The starting design is a nanobody that sits against an EthD domain-containing protein from Actinomycetes, reaching a helix, a strand and the loops nearby.

Target sequence: MAESLLLAWASPASQESLAEFDTWYDEVHIPELRAAIPSISRVQRFQLVDPANGPTGRYLAVYEMDDADVAAAAAALGGGVKSGRIRMTAAMDTAITPPVTQWYQAHQA

Starting design: QVQLVESGGGLVQPGRSLRLSCAASGYTITLHDLAWYRQAPGKQRELVASIMFYGLASYADSVKGRFTISRDNGKNTVYLQMNSLKPEDTAVYYCNVGADEYWGQGTQVTVSS

Predicted structure:
Amino acid sequence: MAESLLLAWASPASQESLAEFDTWYDEVHIPELRAAIPSISRVQRFQLVDPANGPTGRYLAVYEMDDADVAAAAAALGGGVKSGRIRMTAAMDTAITPPVTQWYQAHQA
Amino acid sequence: QVQLVESGGGLVQPGRSLRLSCAASGYTITLHDLAWYRQAPGKQRELVASIMFYGLASYADSVKGRFTISRDNGKNTVYLQMNSLKPEDTAVYYCNVGADEYWGQGTQVTVSS
Repeated sequence: MAESLLLAWASPASQESLAEFDTWYDEVHIPELRAAIPSISRVQRFQLVDPANGPTGRYLAVYEMDDADVAAAAAALGGGVKSGRIRMTAAMDTAITPPVTQWYQAHQA
Repeated sequence: QVQLVESGGGLVQPGRSLRLSCAASGYTITLHDLAWYRQAPGKQRELVASIMFYGLASYADSVKGRFTISRDNGKNTVYLQMNSLKPEDTAVYYCNVGADEYWGQGTQVTVSS
């Protein structure tokens, strides 16, 4: 059972960049995040869909973590990016629909 | 409670610069993505710039090369440096923490000859 989540929203820089964006995400970015945040137990990527108009150009990666310490995970991610251990890509949109992160802990009512 | 307070807006002539600040209180911004939005009268609010908690900045095409977003986690503050201002930059500017979670009250920027 996941104790916490990272939701990472991102878009390709253009339709022409989509294949490069997907390859980077699946083959470079996710493995590097898993190395930086050992508590990641499962990762799945999703495409945002408008129920009336169909698929959009916006994507979500959901990282499930077995550790509730989201602050430690966020610090590890930030450190990895700054050190170059977690690589970014020019194929990701940093203009029209930039990346966004959200952190969640399991909610017990 | 949590407050975001924008400052630094004003009336300036085209080609001049302004620096906006957004100070957070009751809330620590260190591990949050931050953004500046603007809204002109009769128009929808638009994203101007964002900065990830790890420092990656993004800019709308209309401001790229002229505006710079930055953060100072030690002062719990996000900035927008606006250079080469144009009349079309006239708007109320809002800072935002997280995806729509917290918003400031806005600061007016007016660029007029």

Residues are numbered sequentially along each chain, not by an antibody scheme. In the binder's CDR1, Leu31 meets the target's helix and Asp33 hydrogen-bonds to its strand. CDR2 spreads across helix, strand and loops, while framework Leu47 rests on target Pro98. All structures and effects here come from computational prediction, and none is confirmed by experiment.

Each variant mutates the working design, the best binder so far, and is compared with it.

What happens with Leu31 to His, Met52 to His and Tyr54 to Val? Leu31 touches target Ala71 and Ala74, Met52 touches Pro99 and Val100, and Tyr54 covers Gly78, Val81 and Met88.

Prediction: The variant underperforms by a wide margin in silico, with no reliable placement on the target. Polar histidines and a short valine may cover these nonpolar patches poorly.

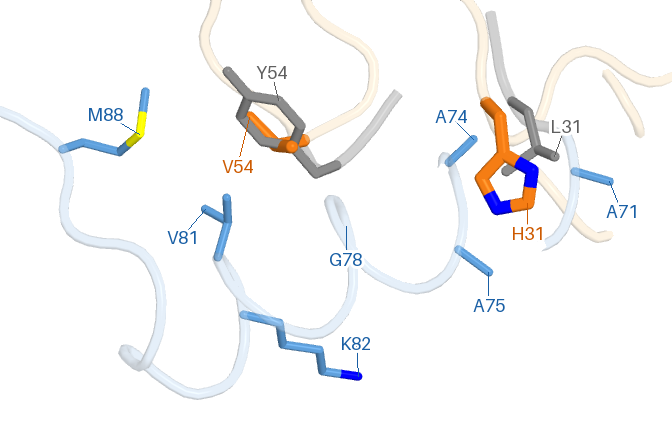
Tyr54 to Val and Leu31 to His near target Ala71, Ala74, Val81 and Met88, with old side chains gray, new ones orange and target residues blue. Only one of the repeated predictions is pictured each time, with dashes for its possible hydrogen bonds; the text follows the consensus of the predictions, so the two can differ.

What about Leu31 to Phe alone, where the leucine rests on target Ala71 and Ala74?

Prediction: This mutation is predicted to strengthen binding and enters the working design. Phe31 keeps both alanines and adds Ala75, probably because their small side chains leave room for a broad ring against the helix.

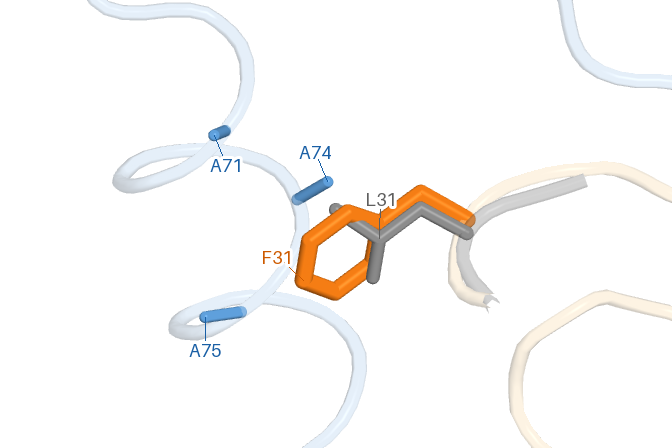
Leu31 to Phe beside target Ala71, Ala74 and Ala75.

How do Phe53 to Leu, Tyr54 to Thr and Ser58 to Val fare? Phe53 contacts target Ala74, Leu77, Thr101 and Trp103, Tyr54 contacts Val81 and Met88, and Ser58 lies against Pro98 and hydrogen-bonds to the Thr94 backbone.

Prediction: Binding is predicted to weaken greatly, and no dependable complex emerges. Losing both rings and the serine hydroxyl may strip too much from CDR2.

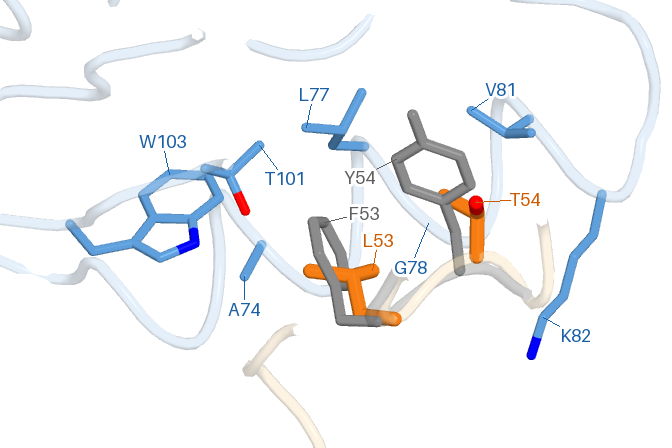
Phe53 to Leu and Tyr54 to Thr, overlaid on the earlier pose near target Leu77, Val81 and Trp103.

What follows from Leu56 to Met, Ser58 to Asn and Gly98 to Ala? Leu56 touches target Thr94, Ser58 has its Thr94 hydrogen bond and Pro98 contact, and Gly98, in CDR3, has no lasting partner.

Prediction: The variant outperforms in silico, and all three mutations carry forward. Ala98 reaches target Val100, Asn58 stays against Thr94 and Pro98 without the hydrogen bond, and Met56 only grazes the target. Binder Tyr54 gains Gly78, while Met52 loses Val100. Alanine's methyl may fill a small gap, though its contribution is not isolated.

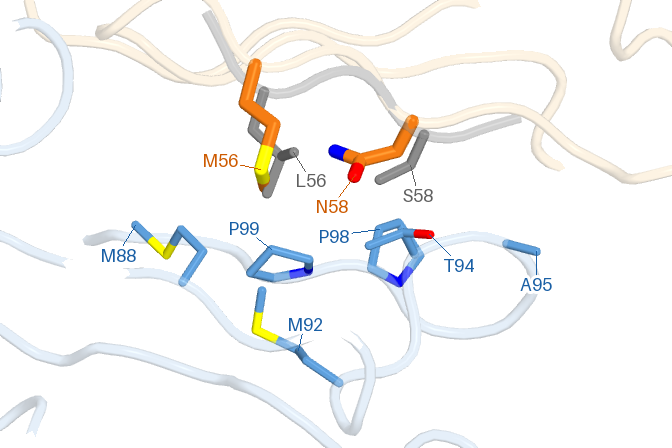
Ser58 to Asn and Leu56 to Met near target Met88, Met92, Thr94 and Pro98.

Where do Phe31 to Leu, Phe53 to Tyr and Ala99 to Gly lead? Phe31 covers target Ala71, Ala74 and Ala75, and Phe53 meets Ala74, Leu77, Thr101 and Trp103. Ala99 touches target Gln102 and hydrogen-bonds to it through its own backbone.

Prediction: Stronger binding is predicted, and this becomes the working design. Tyr53 hydrogen-bonds to the target's Ala74 backbone and still contacts Ala74 and Trp103. Leu31 touches only Ala74, and Gly99 keeps the backbone bond. Binder Leu47 gains Ile96, while Tyr54 loses Leu77 and Met88. The new hydroxyl, anchoring the ring to the helix, is a plausible but unseparated cause.

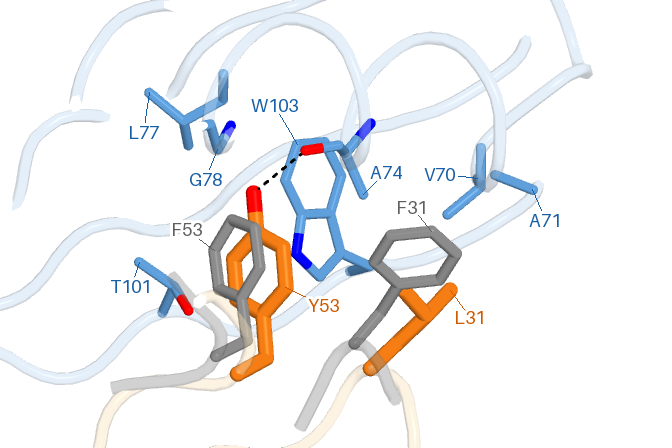
Phe53 to Tyr and Phe31 to Leu near target Ala71, Ala74 and Trp103.

What comes of Tyr53 to Leu, Ala98 to Tyr and Gly99 to Tyr? Tyr53 links target Ala74 and Trp103, Ala98 touches Val100, and Gly99 bonds to Gln102.

Prediction: The variant falls far short in silico and has no trustworthy pose. Leucine cannot make the tyrosine's hydrogen bond, and new rings in CDR3 may crowd the strand.

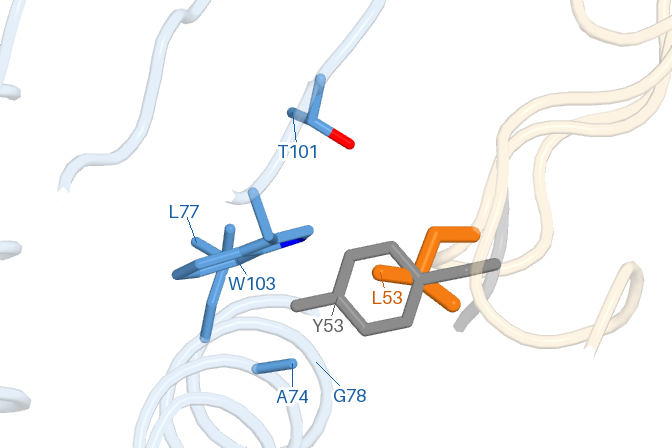
Tyr53 to Leu near target Ala74, Leu77 and Trp103.

How about Asp33 to Ala, Ala98 to Trp and Asp100 to Met? Asp33 hydrogen-bonds to the backbone and side chain of target Thr101, Ala98 touches Val100, and Asp100 has no steady partner.

Prediction: Much weaker binding is expected, with the placement left uncertain. Alanine removes the hydrogen-bonding carboxylate, and tryptophan may not fit where a methyl sits.

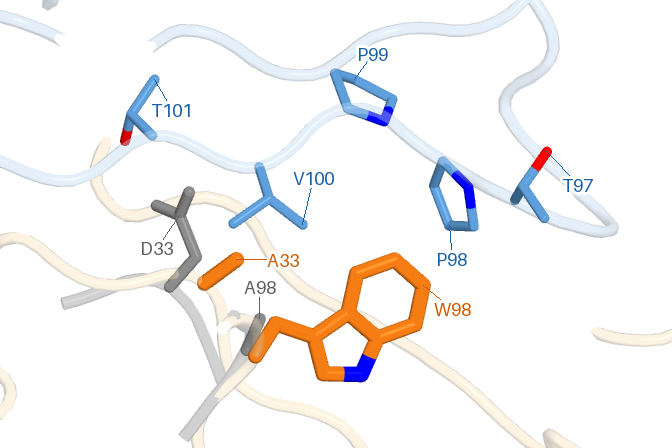
Ala98 to Trp and Asp33 to Ala near target Val100 and Thr101.

What does Met52 to Phe do, given that the methionine lies against target Pro99?

Prediction: The variant performs about equally in silico, so Met52 stays. Phe52 also meets Pro99. Small shifts bring binder Leu47 to Ala95, Ser50 to Pro98 and Asp33 into added contact with Thr101, while Leu31 loses Ala74 and Asn58 loses Pro98. Either nonpolar side chain seems to suit the proline.

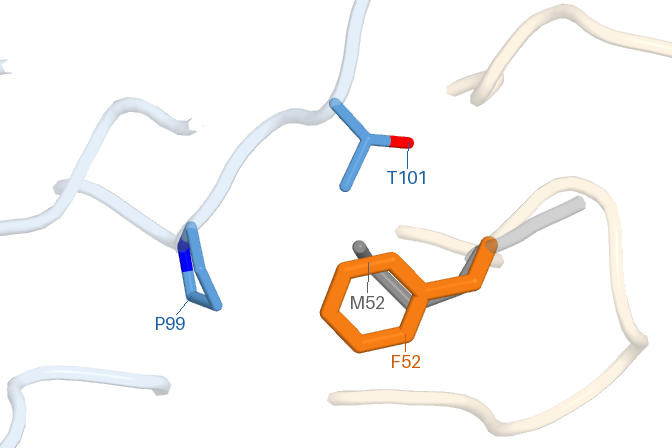
Met52 to Phe beside target Pro99 and Thr101.

What if the mutations are Leu31 to Lys, Asp33 to Ser and Tyr59 to Gly? Leu31 touches target Ala74, Asp33 bonds to Thr101, and Tyr59 brushes Thr94 and Ala95.

Prediction: Predicted binding weakens sharply, and no convincing pose forms. Lysine brings charge to a nonpolar patch, serine may not reach Thr101, and glycine may loosen the backbone.

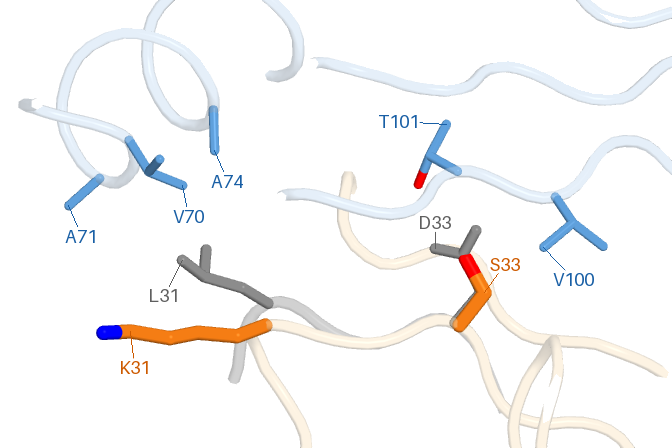
Leu31 to Lys and Asp33 to Ser, overlaid on the earlier pose near target Ala74 and Thr101.

How does the binder respond to Leu31 to Phe, Met52 to Leu and Tyr53 to Phe? Leu31 meets target Ala74, Met52 meets Pro99, and Tyr53 touches Trp103 and bonds to Ala74.

Prediction: This variant underperforms in silico. Phe31 regains Ala71 and Ala75, Leu52 keeps Pro99, and Phe53 adds Leu77 but loses the hydrogen bond. Binder Met56 gains Pro99 and Tyr59 bonds backbone to backbone with Thr94, while Leu47 loses Ile96. Since Phe31 helps on its own earlier, the missing hydroxyl is a likelier cause, though Leu52 may contribute.

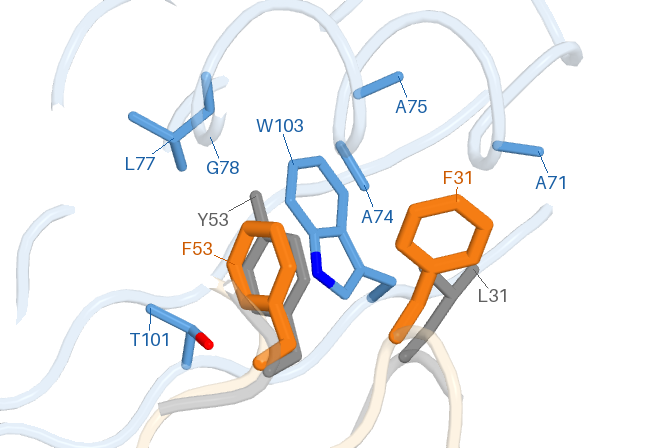
Tyr53 to Phe and Leu31 to Phe near target Ala71, Ala74, Leu77 and Trp103.

What of Ser50 to Asp, Met56 to Trp and Tyr59 to Trp? Ser50 only skims target Pro98, as Met56 does Val81, and Tyr59 does Thr94 and Ala95.

Prediction: A large loss of binding strength is predicted. Asp50 presses against Pro98 and Trp56 reaches Met88, Met92 and Thr94, but Trp59 has no stable contact and binder Asn58 loses Pro98. Placing a carboxylate against a nonpolar proline may cost more than the added contact repays.

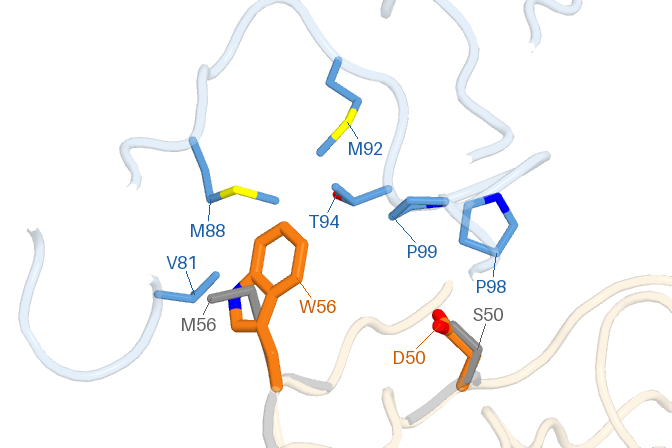
Met56 to Trp and Ser50 to Asp near target Met88, Met92, Thr94 and Pro98.

What results from Tyr53 to Phe, Asn58 to Ser and Gly99 to Leu? Tyr53 bonds to target Ala74, Asn58 rests on Thr94 and Pro98, and Gly99 bonds to Gln102.

Prediction: The combination is predicted to weaken binding. Phe53 again trades its hydrogen bond for Leu77, and Ser58 keeps the same partners. Leu99 touches target Trp9, Val100 and Gln102 but loses its backbone bond. Binder Tyr59 again bonds to Thr94, and Leu47 loses Ile96. The lost hydrogen bonds may outweigh these gains.

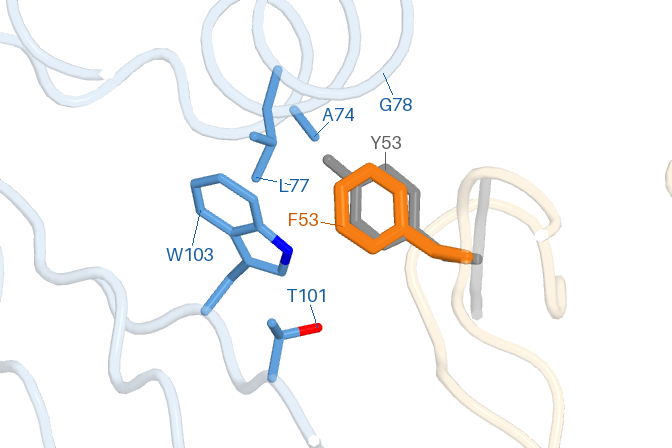
Tyr53 to Phe near target Ala74, Leu77 and Trp103.

How do Ser50 to Thr, Tyr53 to Asn and Gly99 to Arg compare? Ser50 grazes target Pro98, Tyr53 spans Ala74 and Trp103, and Gly99 bonds to Gln102.

Prediction: They underperform heavily in silico. Thr50 still only grazes Pro98, and Asn53 bonds to Thr101 but leaves Ala74 and Trp103. Arg99 swaps its backbone bond for contact with Trp9, Val100 and Gln102, close to target Arg58. Binder Met52 and Asp33 gain strand contacts, while Leu31 and Leu47 lose Ala74 and Ile96 respectively. The missing ring and repulsion between arginines are both plausible causes.

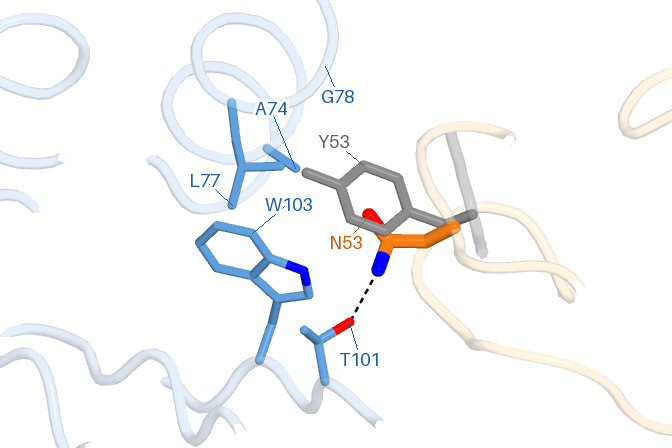
Tyr53 to Asn near target Ala74, Thr101 and Trp103.

What does Asp33 to Ile do alone, replacing the side chain that hydrogen-bonds to target Thr101?

Prediction: Binding is predicted to be far weaker, with no credible pose. Isoleucine's side chain cannot accept hydrogen bonds, so this isolated mutation suggests that the polar link to the strand anchors the binder.

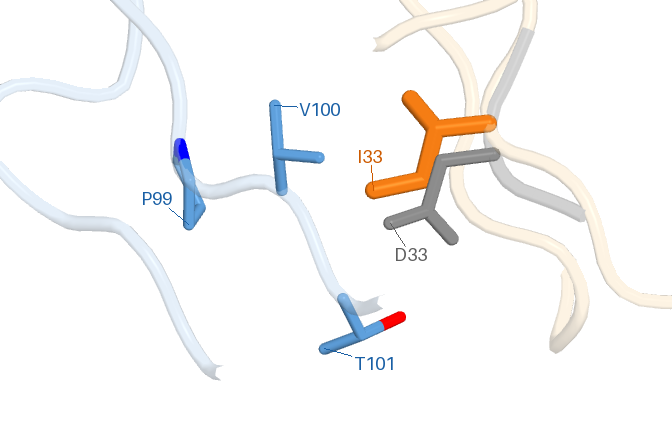
Asp33 to Ile near target Pro99, Val100 and Thr101.

And Tyr53 to Arg, Ala98 to Phe and Asp100 to Asn? Tyr53 contacts target Ala74 and Trp103, Ala98 contacts Val100, and Asp100 has no regular partner.

Prediction: The variant underperforms severely in silico and cannot be placed reliably. Arginine puts charge in a largely nonpolar site, and a ring at position 98 may again be too bulky.

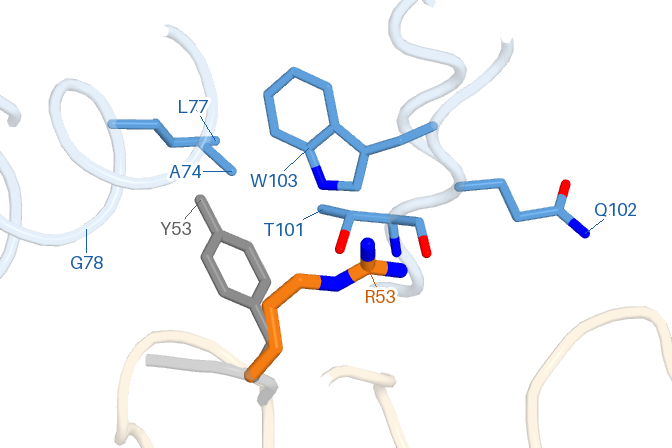
Tyr53 to Arg, overlaid on the earlier pose near target Ala74, Leu77 and Trp103.

What happens with Tyr54 to Phe, Tyr59 to Arg and Gly99 to Phe? Tyr54 covers target Gly78 and Val81, Tyr59 brushes Thr94 and Ala95, and Gly99 bonds to Gln102.

Prediction: Modelled binding is much weaker. Phe54 and Arg59 keep their predecessors' contacts, and binder Met56 gains Met88. Phe99 meets Trp9, Val100 and Gln102 without the backbone bond. That loss may matter, but the contacts do not fully explain so large a drop.

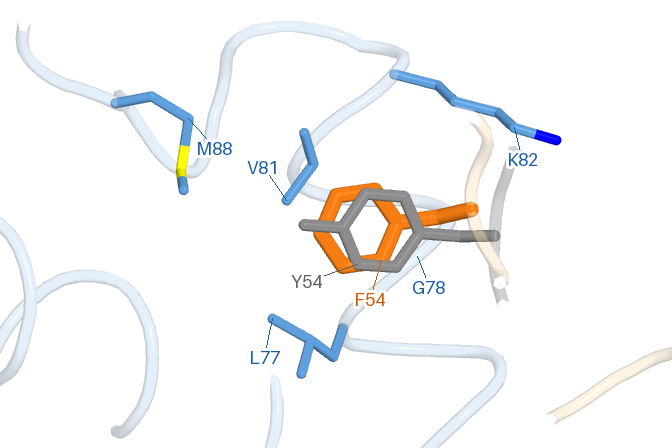
Tyr54 to Phe near target Gly78, Val81 and Met88.

How do Asp33 to Gln, Tyr53 to Leu and Asn58 to Ser fare? Asp33 bonds to target Thr101, Tyr53 links Ala74 and Trp103, and Asn58 touches Thr94 and Pro98.

Prediction: They trail far behind in silico, without a dependable pose. Glutamine is polar but longer and uncharged, so it may miss aspartate's bonding geometry, while leucine lacks both ring and hydroxyl.

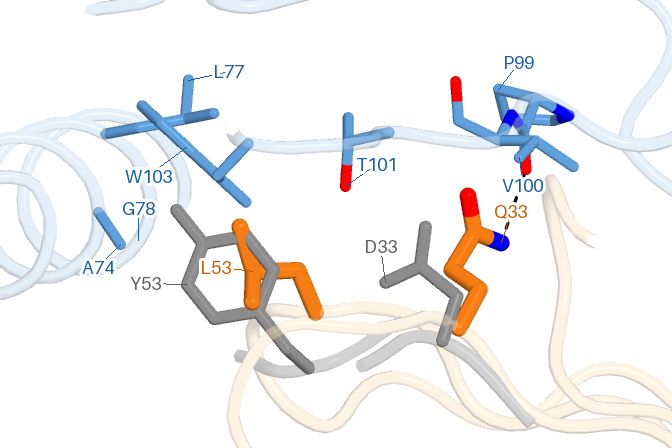
Tyr53 to Leu and Asp33 to Gln near target Ala74, Thr101 and Trp103.

The best design overall is the working design from the fifth variant, which differs from the start by Phe53 to Tyr, Leu56 to Met, Ser58 to Asn, Gly98 to Ala and Ala99 to Gly. It far outperforms the start in silico, and its interface is modelled with confidence.

Final design: QVQLVESGGGLVQPGRSLRLSCAASGYTITLHDLAWYRQAPGKQRELVASIMYYGMANYADSVKGRFTISRDNGKNTVYLQMNSLKPEDTAVYYCNVAGDEYWGQGTQVTVSS

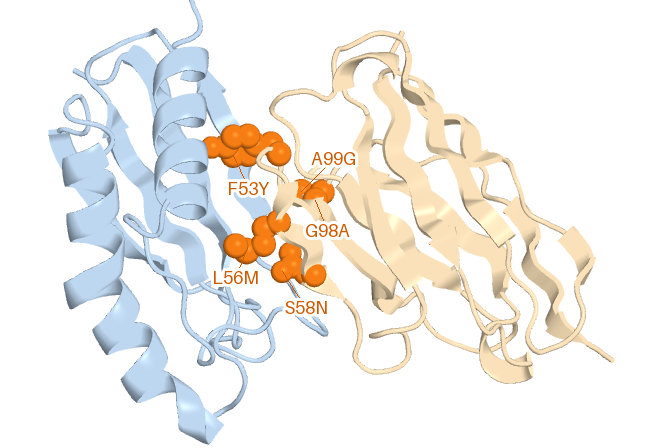
The final complex, with the target pale blue, the binder pale orange and side chains that differ from the start as orange spheres.

What, then, does this target want? The predictions favor aspartate at binder position 33, bonded to target Thr101, and an aromatic ring at 53, preferably tyrosine, which touches Trp103 and bonds to the Ala74 backbone. Around these, they favor nonpolar cover: Leu or Phe at 31 on the helix, Met or Phe at 52 on Pro99, Tyr54 over Gly78 and Val81, and Leu47 on Ile96 and Pro98. A compact polar residue at 58 suits target Thr94 and Pro98.

In CDR3 they favor small residues, with Ala98 against target Val100 and Gly99 keeping its backbone bond to Gln102. They disfavor replacing Asp33, losing the ring at 53, bulk at 98 or 99, and new charge beside nonpolar patches or target Arg58. Apart from the case for Asp33, these warnings rest on combined mutations and remain inferences.